# Side-chain replacements in a minibinder against SlyX

The target was the SlyX protein from Rhodobacterales.

Target sequence: MPKYNETFELSVEDVDLIETALRQTKSELAGQMVEQDEVDEEVDQSVRQIHDLLGRLHNQKVFYRPHQQPYIGG

Starting binder sequence: SDEEIERLALRRARRFIEEQRRQGGSLSREELLDRGAKVVAAVIVVARGAPSFSDVFSEDNASIFREAKRALDRFLDQ

In silico complex, binder last:
Amino acid sequence: MPKYNETFELSVEDVDLIETALRQTKSELAGQMVEQDEVDEEVDQSVRQIHDLLGRLHNQKVFYRPHQQPYIGG
Amino acid sequence: SDEEIERLALRRARRFIEEQRRQGGSLSREELLDRGAKVVAAVIVVARGAPSFSDVFSEDNASIFREAKRALDRFLDQ
């Protein structure tokens, strides 16, 4: 069985790309709920899960690397 | 729905690949597929509730990565 877990040498570029994709997906899903004027519980849960992970990634970067950007929820 | 998440994830990876090709980047086909599949797998697994970023690429999720890579490979063949 080929293993790709050892390829989890995620470069900084990989992480940035994934972070960008997560932000874009969250924004698109949240926009769908606004357009429909309804809350789809599965979509809302996915948005929350993506948002929570993005927050954890941001906090890890803050501890590792001081920077100027304020933390903005949403 | 899970199918919609997969669709959005694939769309994001395809856009990444298209942008790299448009910019005349030096990434090989293998690098494009690898990075694109990482994006797809991450979006799908995180949306399902992965507890940490390291869990996204665990052995339990390797099939998602492989399927994503295959779908992107088919996209590039078009």

Every statement about binding rests on the evaluation of predicted structures, so structures and outcomes alike were computed rather than measured.

## Helix 2 and the following loop

In trial 1, P51E ranked worse than the starting design, which remained the current lead. Pro51, in the binder loop after helix 2, had formed a backbone hydrogen bond with target Arg56. The variant could not be placed reliably on the target. Proline restricts the backbone, so glutamate may have loosened the loop.

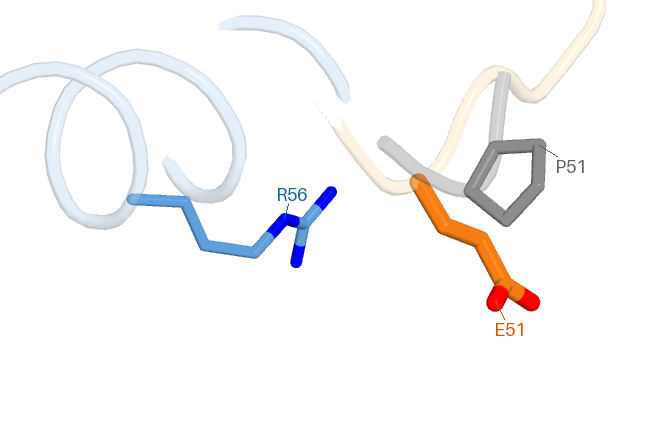
P51E near target Arg56, with the old side chain in gray, the new one in orange and target residues in blue. Dashes in these pictures mark polar contacts in a single prediction; the text follows the consensus of the predictions, so the two can differ.

Trial 2, K38H/V46L, was predicted to weaken binding greatly and was not kept. On binder helix 2, Lys38 had rested against target Leu10 and formed a salt bridge with Asp14, while Val46 had sat among target Leu22, Ile50 and Leu53. No dependable binding mode emerged, and the effects of the two replacements could not be separated.

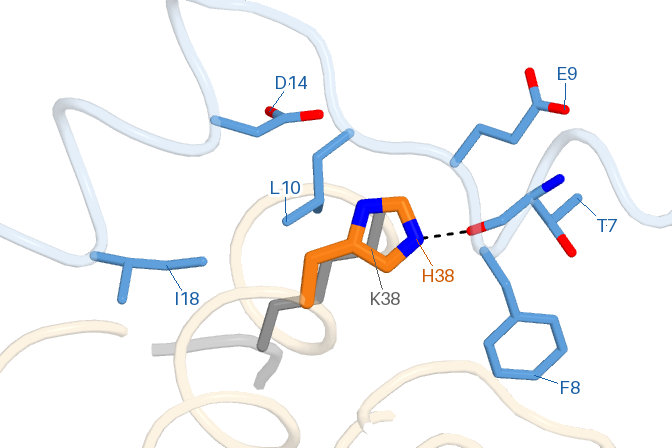
K38H with target Phe8, Glu9, Leu10, Asp14 and Ile18.

F57M/R66V, in trial 3, gave a far poorer predicted binder and was dropped. The binder's loop residue Phe57 had covered target Phe8, Leu10 and Ile18, whereas Arg66 in helix 3 had no consistent contact. Exchanging a rigid ring for flexible methionine on this nonpolar patch was the likelier cause, although it was not tested alone and the variant's placement was uncertain.

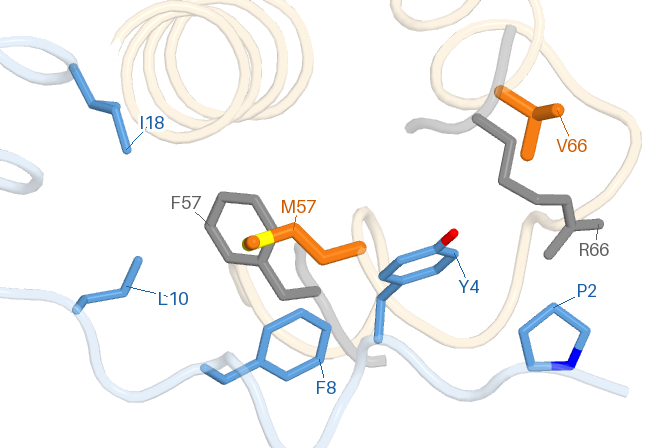
F57M/R66V laid onto the earlier design's pose, with target Tyr4, Phe8, Leu10 and Ile18.

With R35D/R48E/E59K in trial 4, predicted affinity fell sharply, and the current lead stood. In the binder, Arg35 of helix 2 had paired with target Asp14, Arg48 had only grazed Gln49, and loop residue Glu59 had hydrogen-bonded to Asn5. An aspartate near Asp14 could have turned attraction into repulsion, but three charges were reversed together and the resulting complex was too uncertain to interpret.

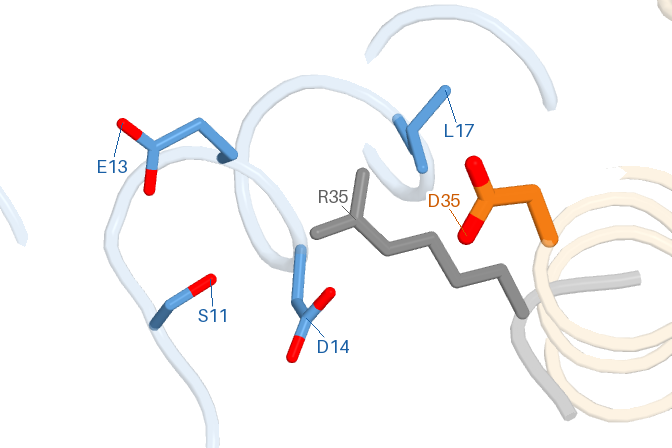
R35D with target Ser11, Glu13, Asp14 and Leu17.

Trial 5, K38S, ranked far worse and was discarded. Serine is short and polar, and could be expected to reproduce neither the binder lysine's packing on target Leu10 nor its salt bridge with Asp14. Without a credible model of the variant complex, it remained unclear whether those losses or some other property of serine were responsible.

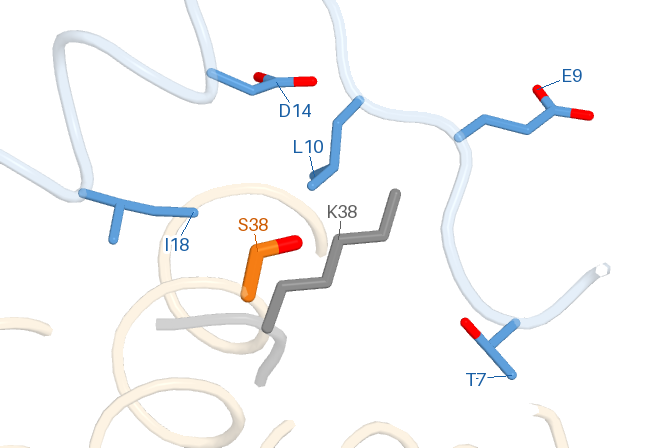
K38S with target Glu9, Leu10, Asp14 and Ile18.

## The target's helical face and Phe8

In trial 6, E4R/V43I was predicted to strengthen binding, and the variant became the current lead. In binder helix 1, Glu4 had hydrogen-bonded to target Gln32, whereas Arg4 lay against target Val43. In helix 2, Ile43 only brushed target Ala21, Leu22 and Thr25, on which valine had packed. Binder Lys38 also gained packing against Asp14. Arginine may have suited this acidic part of the target, but neither replacement was tested alone.

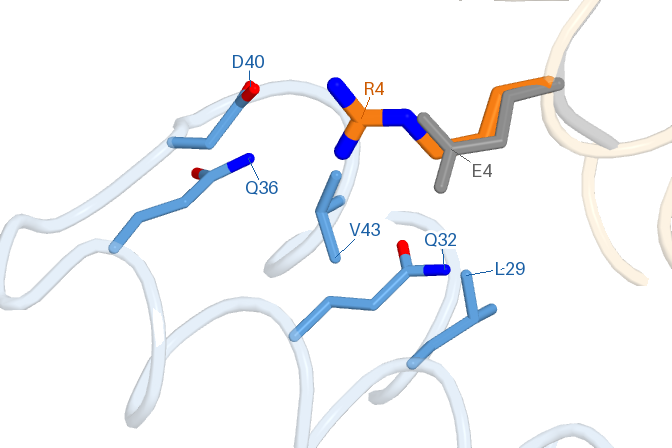
E4R with target Leu29, Gln32, Gln36, Asp40 and Val43.

Trial 7, A47V/S58G, was predicted to destabilize the complex and was not retained. At the end of binder helix 2, Val47 pressed on target Ser46 and Ile50, which alanine had touched only lightly. In the loop, Ser58 had skimmed target Asn5 and Phe8, and glycine kept just the faint Phe8 contact. Binder Ile5 also lost its packing on Leu29. Glycine may have made the loop too mobile, although its share of the effect was unknown.

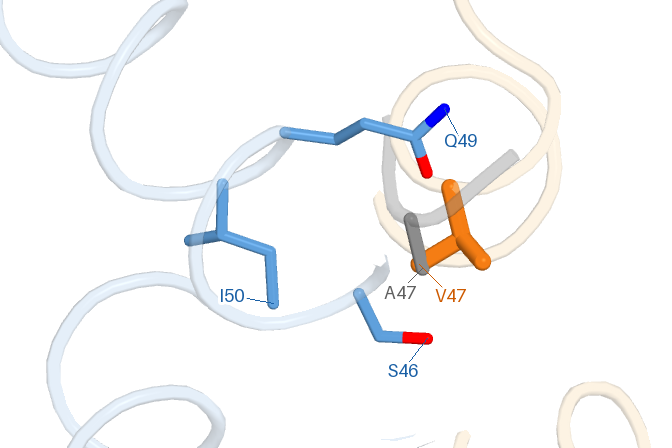
A47V with target Ser46, Gln49 and Ile50.

F16W/A41L/A62M ranked better in trial 8 and was carried forward as the current lead. Binder Trp16, in helix 1, lay on target Leu17 as phenylalanine had. Leu41 in helix 2 reached target Phe8, where alanine had made no lasting contact, and Met62 in helix 3 maintained alanine's contact with that ring. Elsewhere, binder Arg12 gained packing on Ala21, and Phe53 lost it on target Leu53. Fuller nonpolar enclosure of Phe8 was a plausible explanation, but the gain belonged to the set as a whole.

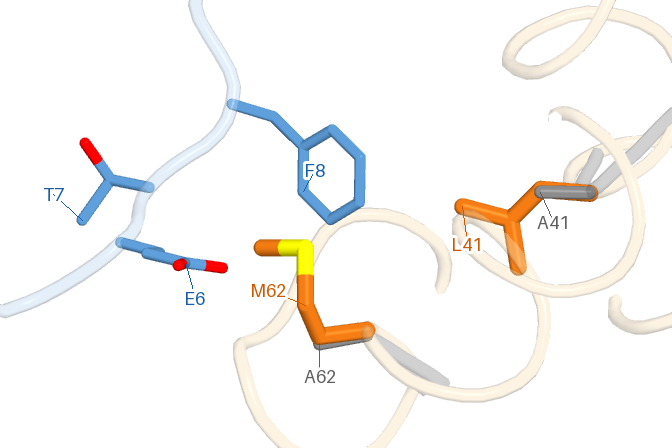
A62M and A41L with target Glu6, Thr7 and Phe8.

A47I left predicted affinity essentially unchanged in trial 9 and was not adopted. Binder Ala47 had made a backbone hydrogen bond to target Ser46 and packed on Ile50, while isoleucine packed on both without that bond. Binder Arg4 gained a salt bridge to Glu42, but Ile5 came away from target Leu29 and Ala42 from Ile18. The extra bulk appeared to trade some contacts for others.

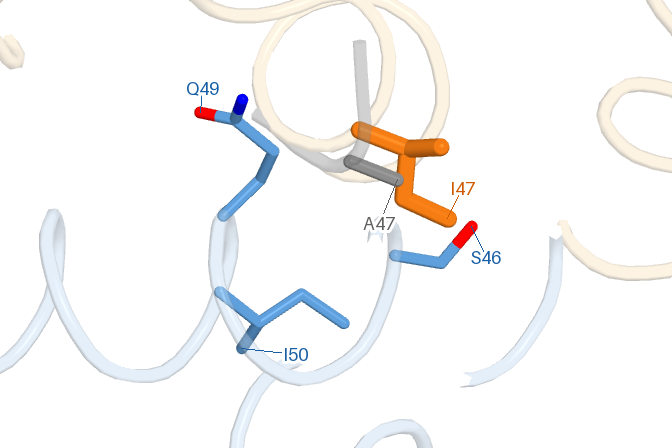
A47I with target Ser46, Gln49 and Ile50.

## Around the target's N-terminal segment and Leu17

Trial 10, K38P, ranked about level with the current lead, which was kept. Binder Lys38 had hydrogen-bonded to the backbone of target Glu9, packed on Leu10 and paired with Asp14. Proline made only a marginal contact with Ile18, and binder Ala42 lost its packing there. The contacts did not explain why proline was tolerated when serine, in an earlier background, had not been. Here, at least, the salt bridge seemed dispensable.

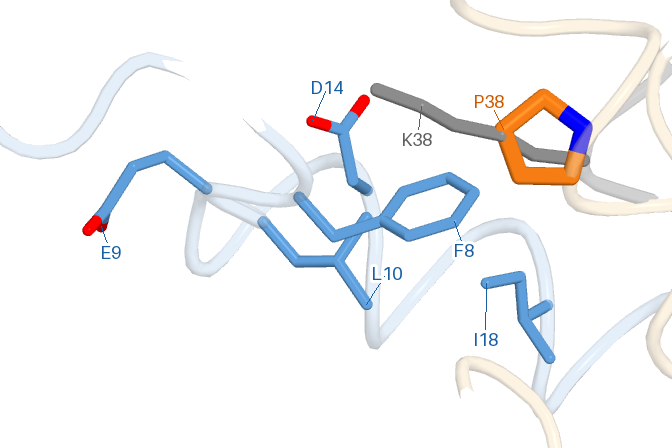
K38P with target Glu9, Leu10, Asp14 and Ile18.

In trial 11, V39I made little difference to predicted binding and was set aside. On binder helix 2, isoleucine retained valine's contact with target Leu17 and extended to Ala21, while binder Phe53 regained target Leu53. The site seemed to have room for another methylene group without rewarding it.

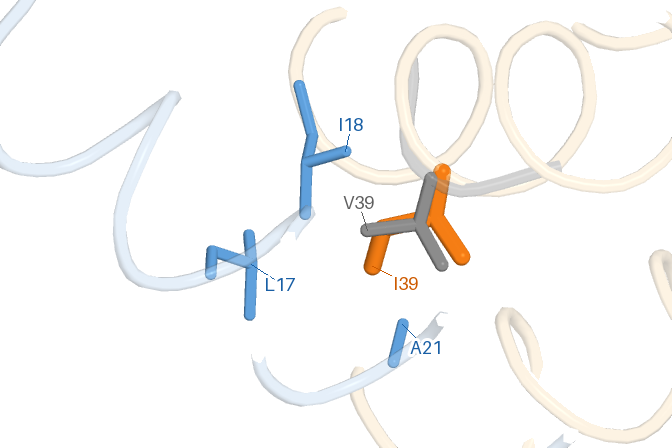
V39I with target Leu17, Ile18 and Ala21.

E59D/R66M, in trial 12, was a comparable predicted binder and did not displace the current lead. Binder Glu59 by then had no persistent contact, and aspartate only grazed target Glu6 and Thr7. Met66 lost arginine's slight contact with Glu6, and binder Phe53 again met target Leu53. Both replaced positions appeared peripheral in this design.

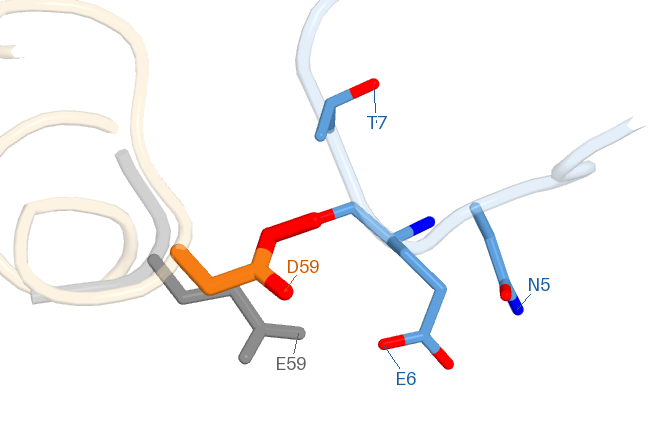
E59D with target Asn5, Glu6 and Thr7.

## Loop position 53 and helix 1

Predicted affinity dropped steeply with F53R in trial 13, and the replacement was rejected. The binder's loop residue Phe53 had packed against target Ile18 and Leu57, but arginine lay against Gln60 instead. Binder Val46 exchanged target Leu22 for Gln49, and Arg12 lost Ala21. The charged group probably avoided the nonpolar patch, leaving it uncovered and disturbing the packing nearby.

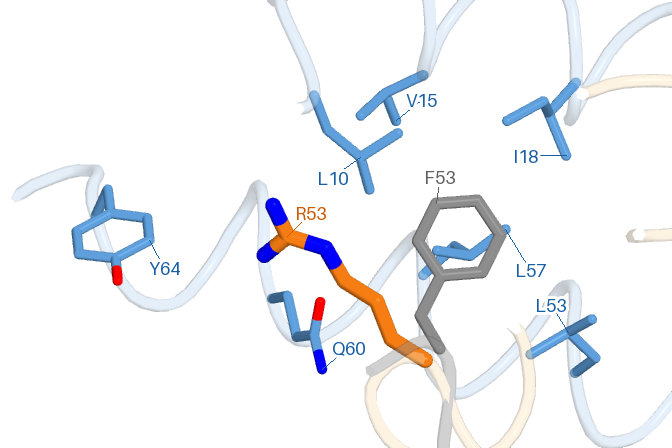
F53R with target Leu10, Val15, Ile18, Leu57 and Gln60.

Trial 14, R4L/R12I/F65G, was predicted to destabilize the complex severely and was not pursued. Binder Arg12 had packed on target Ala21 and Gln24, hydrogen-bonded to Gln24 and formed a salt bridge with Glu28. Ile12 instead sat among Ala21, Leu22, Thr25 and Ile50. Binder position 4 moved from target Leu29 and Val43 to Gln45, and Gly65 in helix 3 gave up phenylalanine's contact with Phe8.

The binder as a whole shifted. Its Ile5 and Leu8 left target Leu29 for Gln49 and Ser46, respectively, and its Arg11 lost a salt bridge to Glu28 as Arg7 gained one to Glu42. The original polar contacts may have held helix 1 in register, but no single replacement could be blamed.

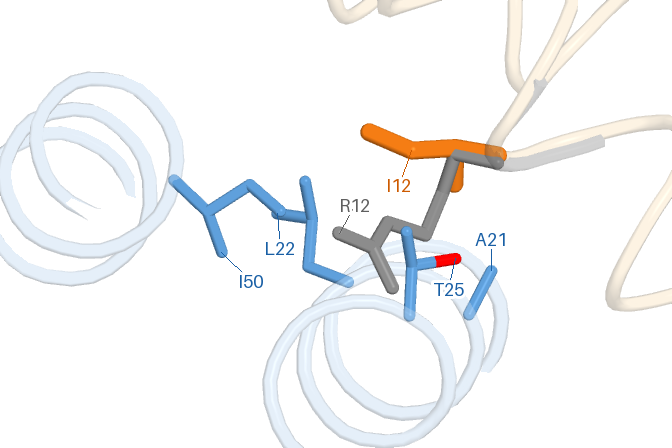
R12I with target Ala21, Leu22, Thr25 and Ile50, the old binder laid onto the new pose.

In trial 15, F53L gave a better predicted binder, which became the current lead. Where the binder's phenylalanine had contacted target Ile18 and Leu57, leucine contacted Leu10, Val15 and Leu57. Together with the arginine result, this suggested that the site favored a nonpolar side chain, and that a branched aliphatic one fitted it better than a flat ring.

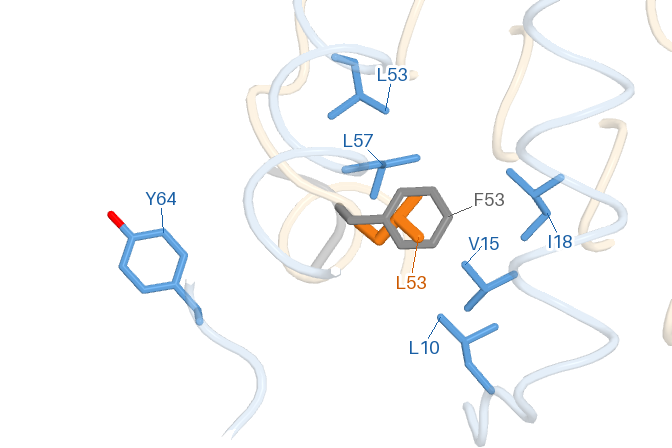
F53L with target Leu10, Val15, Ile18, Leu53 and Leu57.

## The middle of helix 2 and the binder's N terminus

L41Y ranked far worse in trial 16, so leucine was retained. Binder Tyr41 still packed on target Phe8, and Ile43 gained Leu22. However, binder Arg12 lost a hydrogen bond to Thr25, Lys38 its packing on Asp14, and Leu53 its contact with Leu10. Such scattered changes suggested that the larger ring altered how the binder sat on the target.

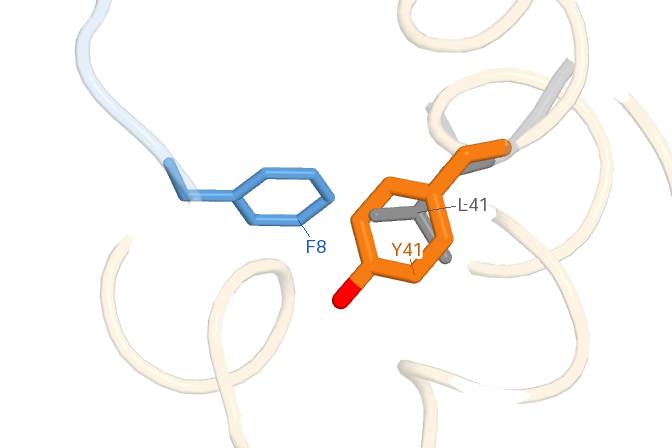
L41Y beside target Phe8.

Trial 17, S1K, was predicted to weaken binding and was not carried forward. The binder's N-terminal serine had both hydrogen-bonded to and packed against target Glu42, whereas lysine scarcely reached it. Despite its complementary charge, the long, mobile side chain apparently did not substitute for serine's close contact.

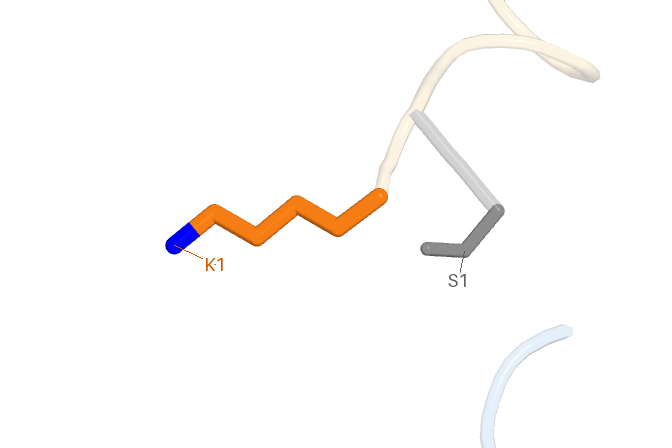
S1K, with the old binder laid onto the new pose and no target residue near enough to be drawn.

With L41F in trial 18, predicted affinity fell greatly, and the current lead was unchanged. Phenylalanine kept the contact with target Phe8, but binder Leu8 lost its packing on Glu28 and Arg12 its hydrogen bond to Thr25. Because both aromatic residues fared badly, the ring's size or shape was a likelier problem than tyrosine's hydroxyl.

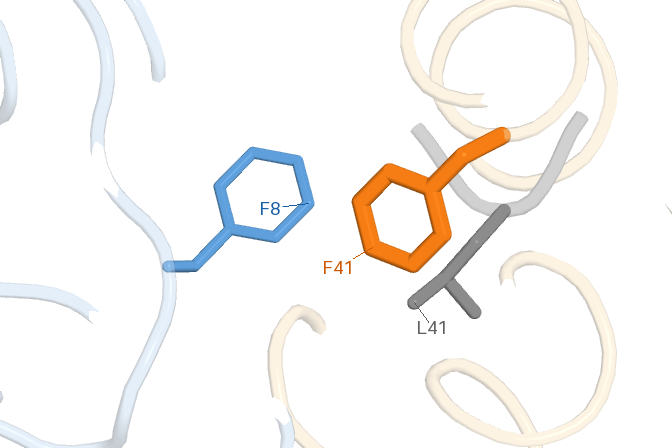
L41F beside target Phe8.

In trial 19, A42S gave a much poorer predicted binder and was rejected. On binder helix 2, serine packed against target Ile18 just as alanine had, so the contacts alone did not account for the result. Burying a hydroxyl against a hydrocarbon side chain without a hydrogen-bonding partner may have been costly.

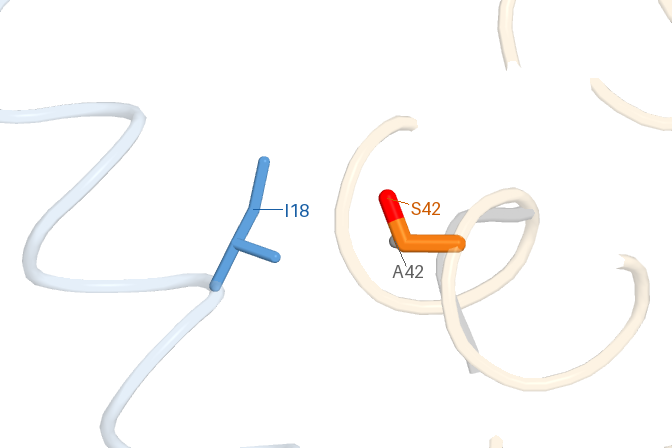
A42S beside target Ile18.

## The resulting interface

The best design was the one from trial 15, carrying E4R/F16W/A41L/V43I/F53L/A62M. It ranked far better than the starting design, and its interface was predicted with confidence.

Final binder sequence: SDERIERLALRRARRWIEEQRRQGGSLSREELLDRGAKVVLAIIVVARGAPSLSDVFSEDNMSIFREAKRALDRFLDQ

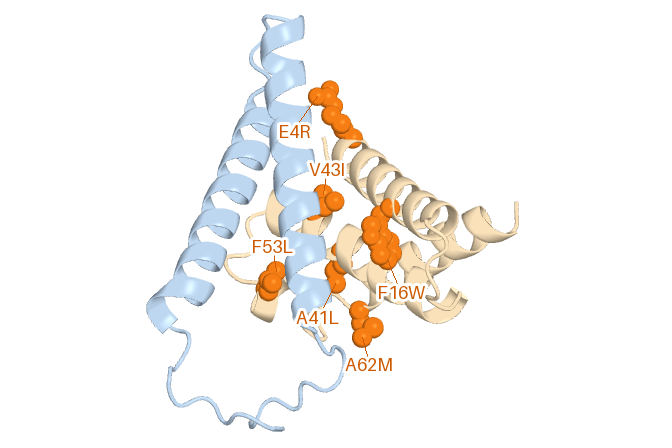
The whole final complex, with the target in pale blue, the binder in pale orange and side chains that differ from the start as orange spheres.

The predictions favored closely fitted nonpolar side chains over the target's hydrophobic surface. Binder Leu41, Phe57, Met62 and Phe65 surrounded target Phe8, and binder Leu53 covered Leu10, Val15 and Leu57. Along the target's helices, binder Trp16 and Val39 met Leu17, Ala42 met Ile18, Ile43 met Thr25, Val46 met Leu22, Ile50 and Leu53, and Ile5 and Leu8 met Leu29. Single replacements gave the clearest preferences: leucine over an aromatic residue at binder positions 41 and 53, and alanine over serine at 42.

Around this core, the favored design set basic residues against the target's acids, with binder Arg11 and Arg12 facing Glu28, and Arg35 and Lys38 facing Asp14. Binder Arg12 also hydrogen-bonded to Gln24 and Thr25, Ser1 bonded to Glu42, and Arg4 packed on target Val43. Support for the individual salt bridges was limited, since Arg12 and Arg35 were replaced only in combinations, Arg11 was untested, and position 38 accepted proline.

On the binder, the predictions argued against arginine at 53, aromatic rings at 41, serine at 38 or 42, glutamate at 51 and lysine at 1. Isoleucine at 39 or 47 added contacts without predicted benefit, so the target appeared to reward shape and matching polarity more than added bulk.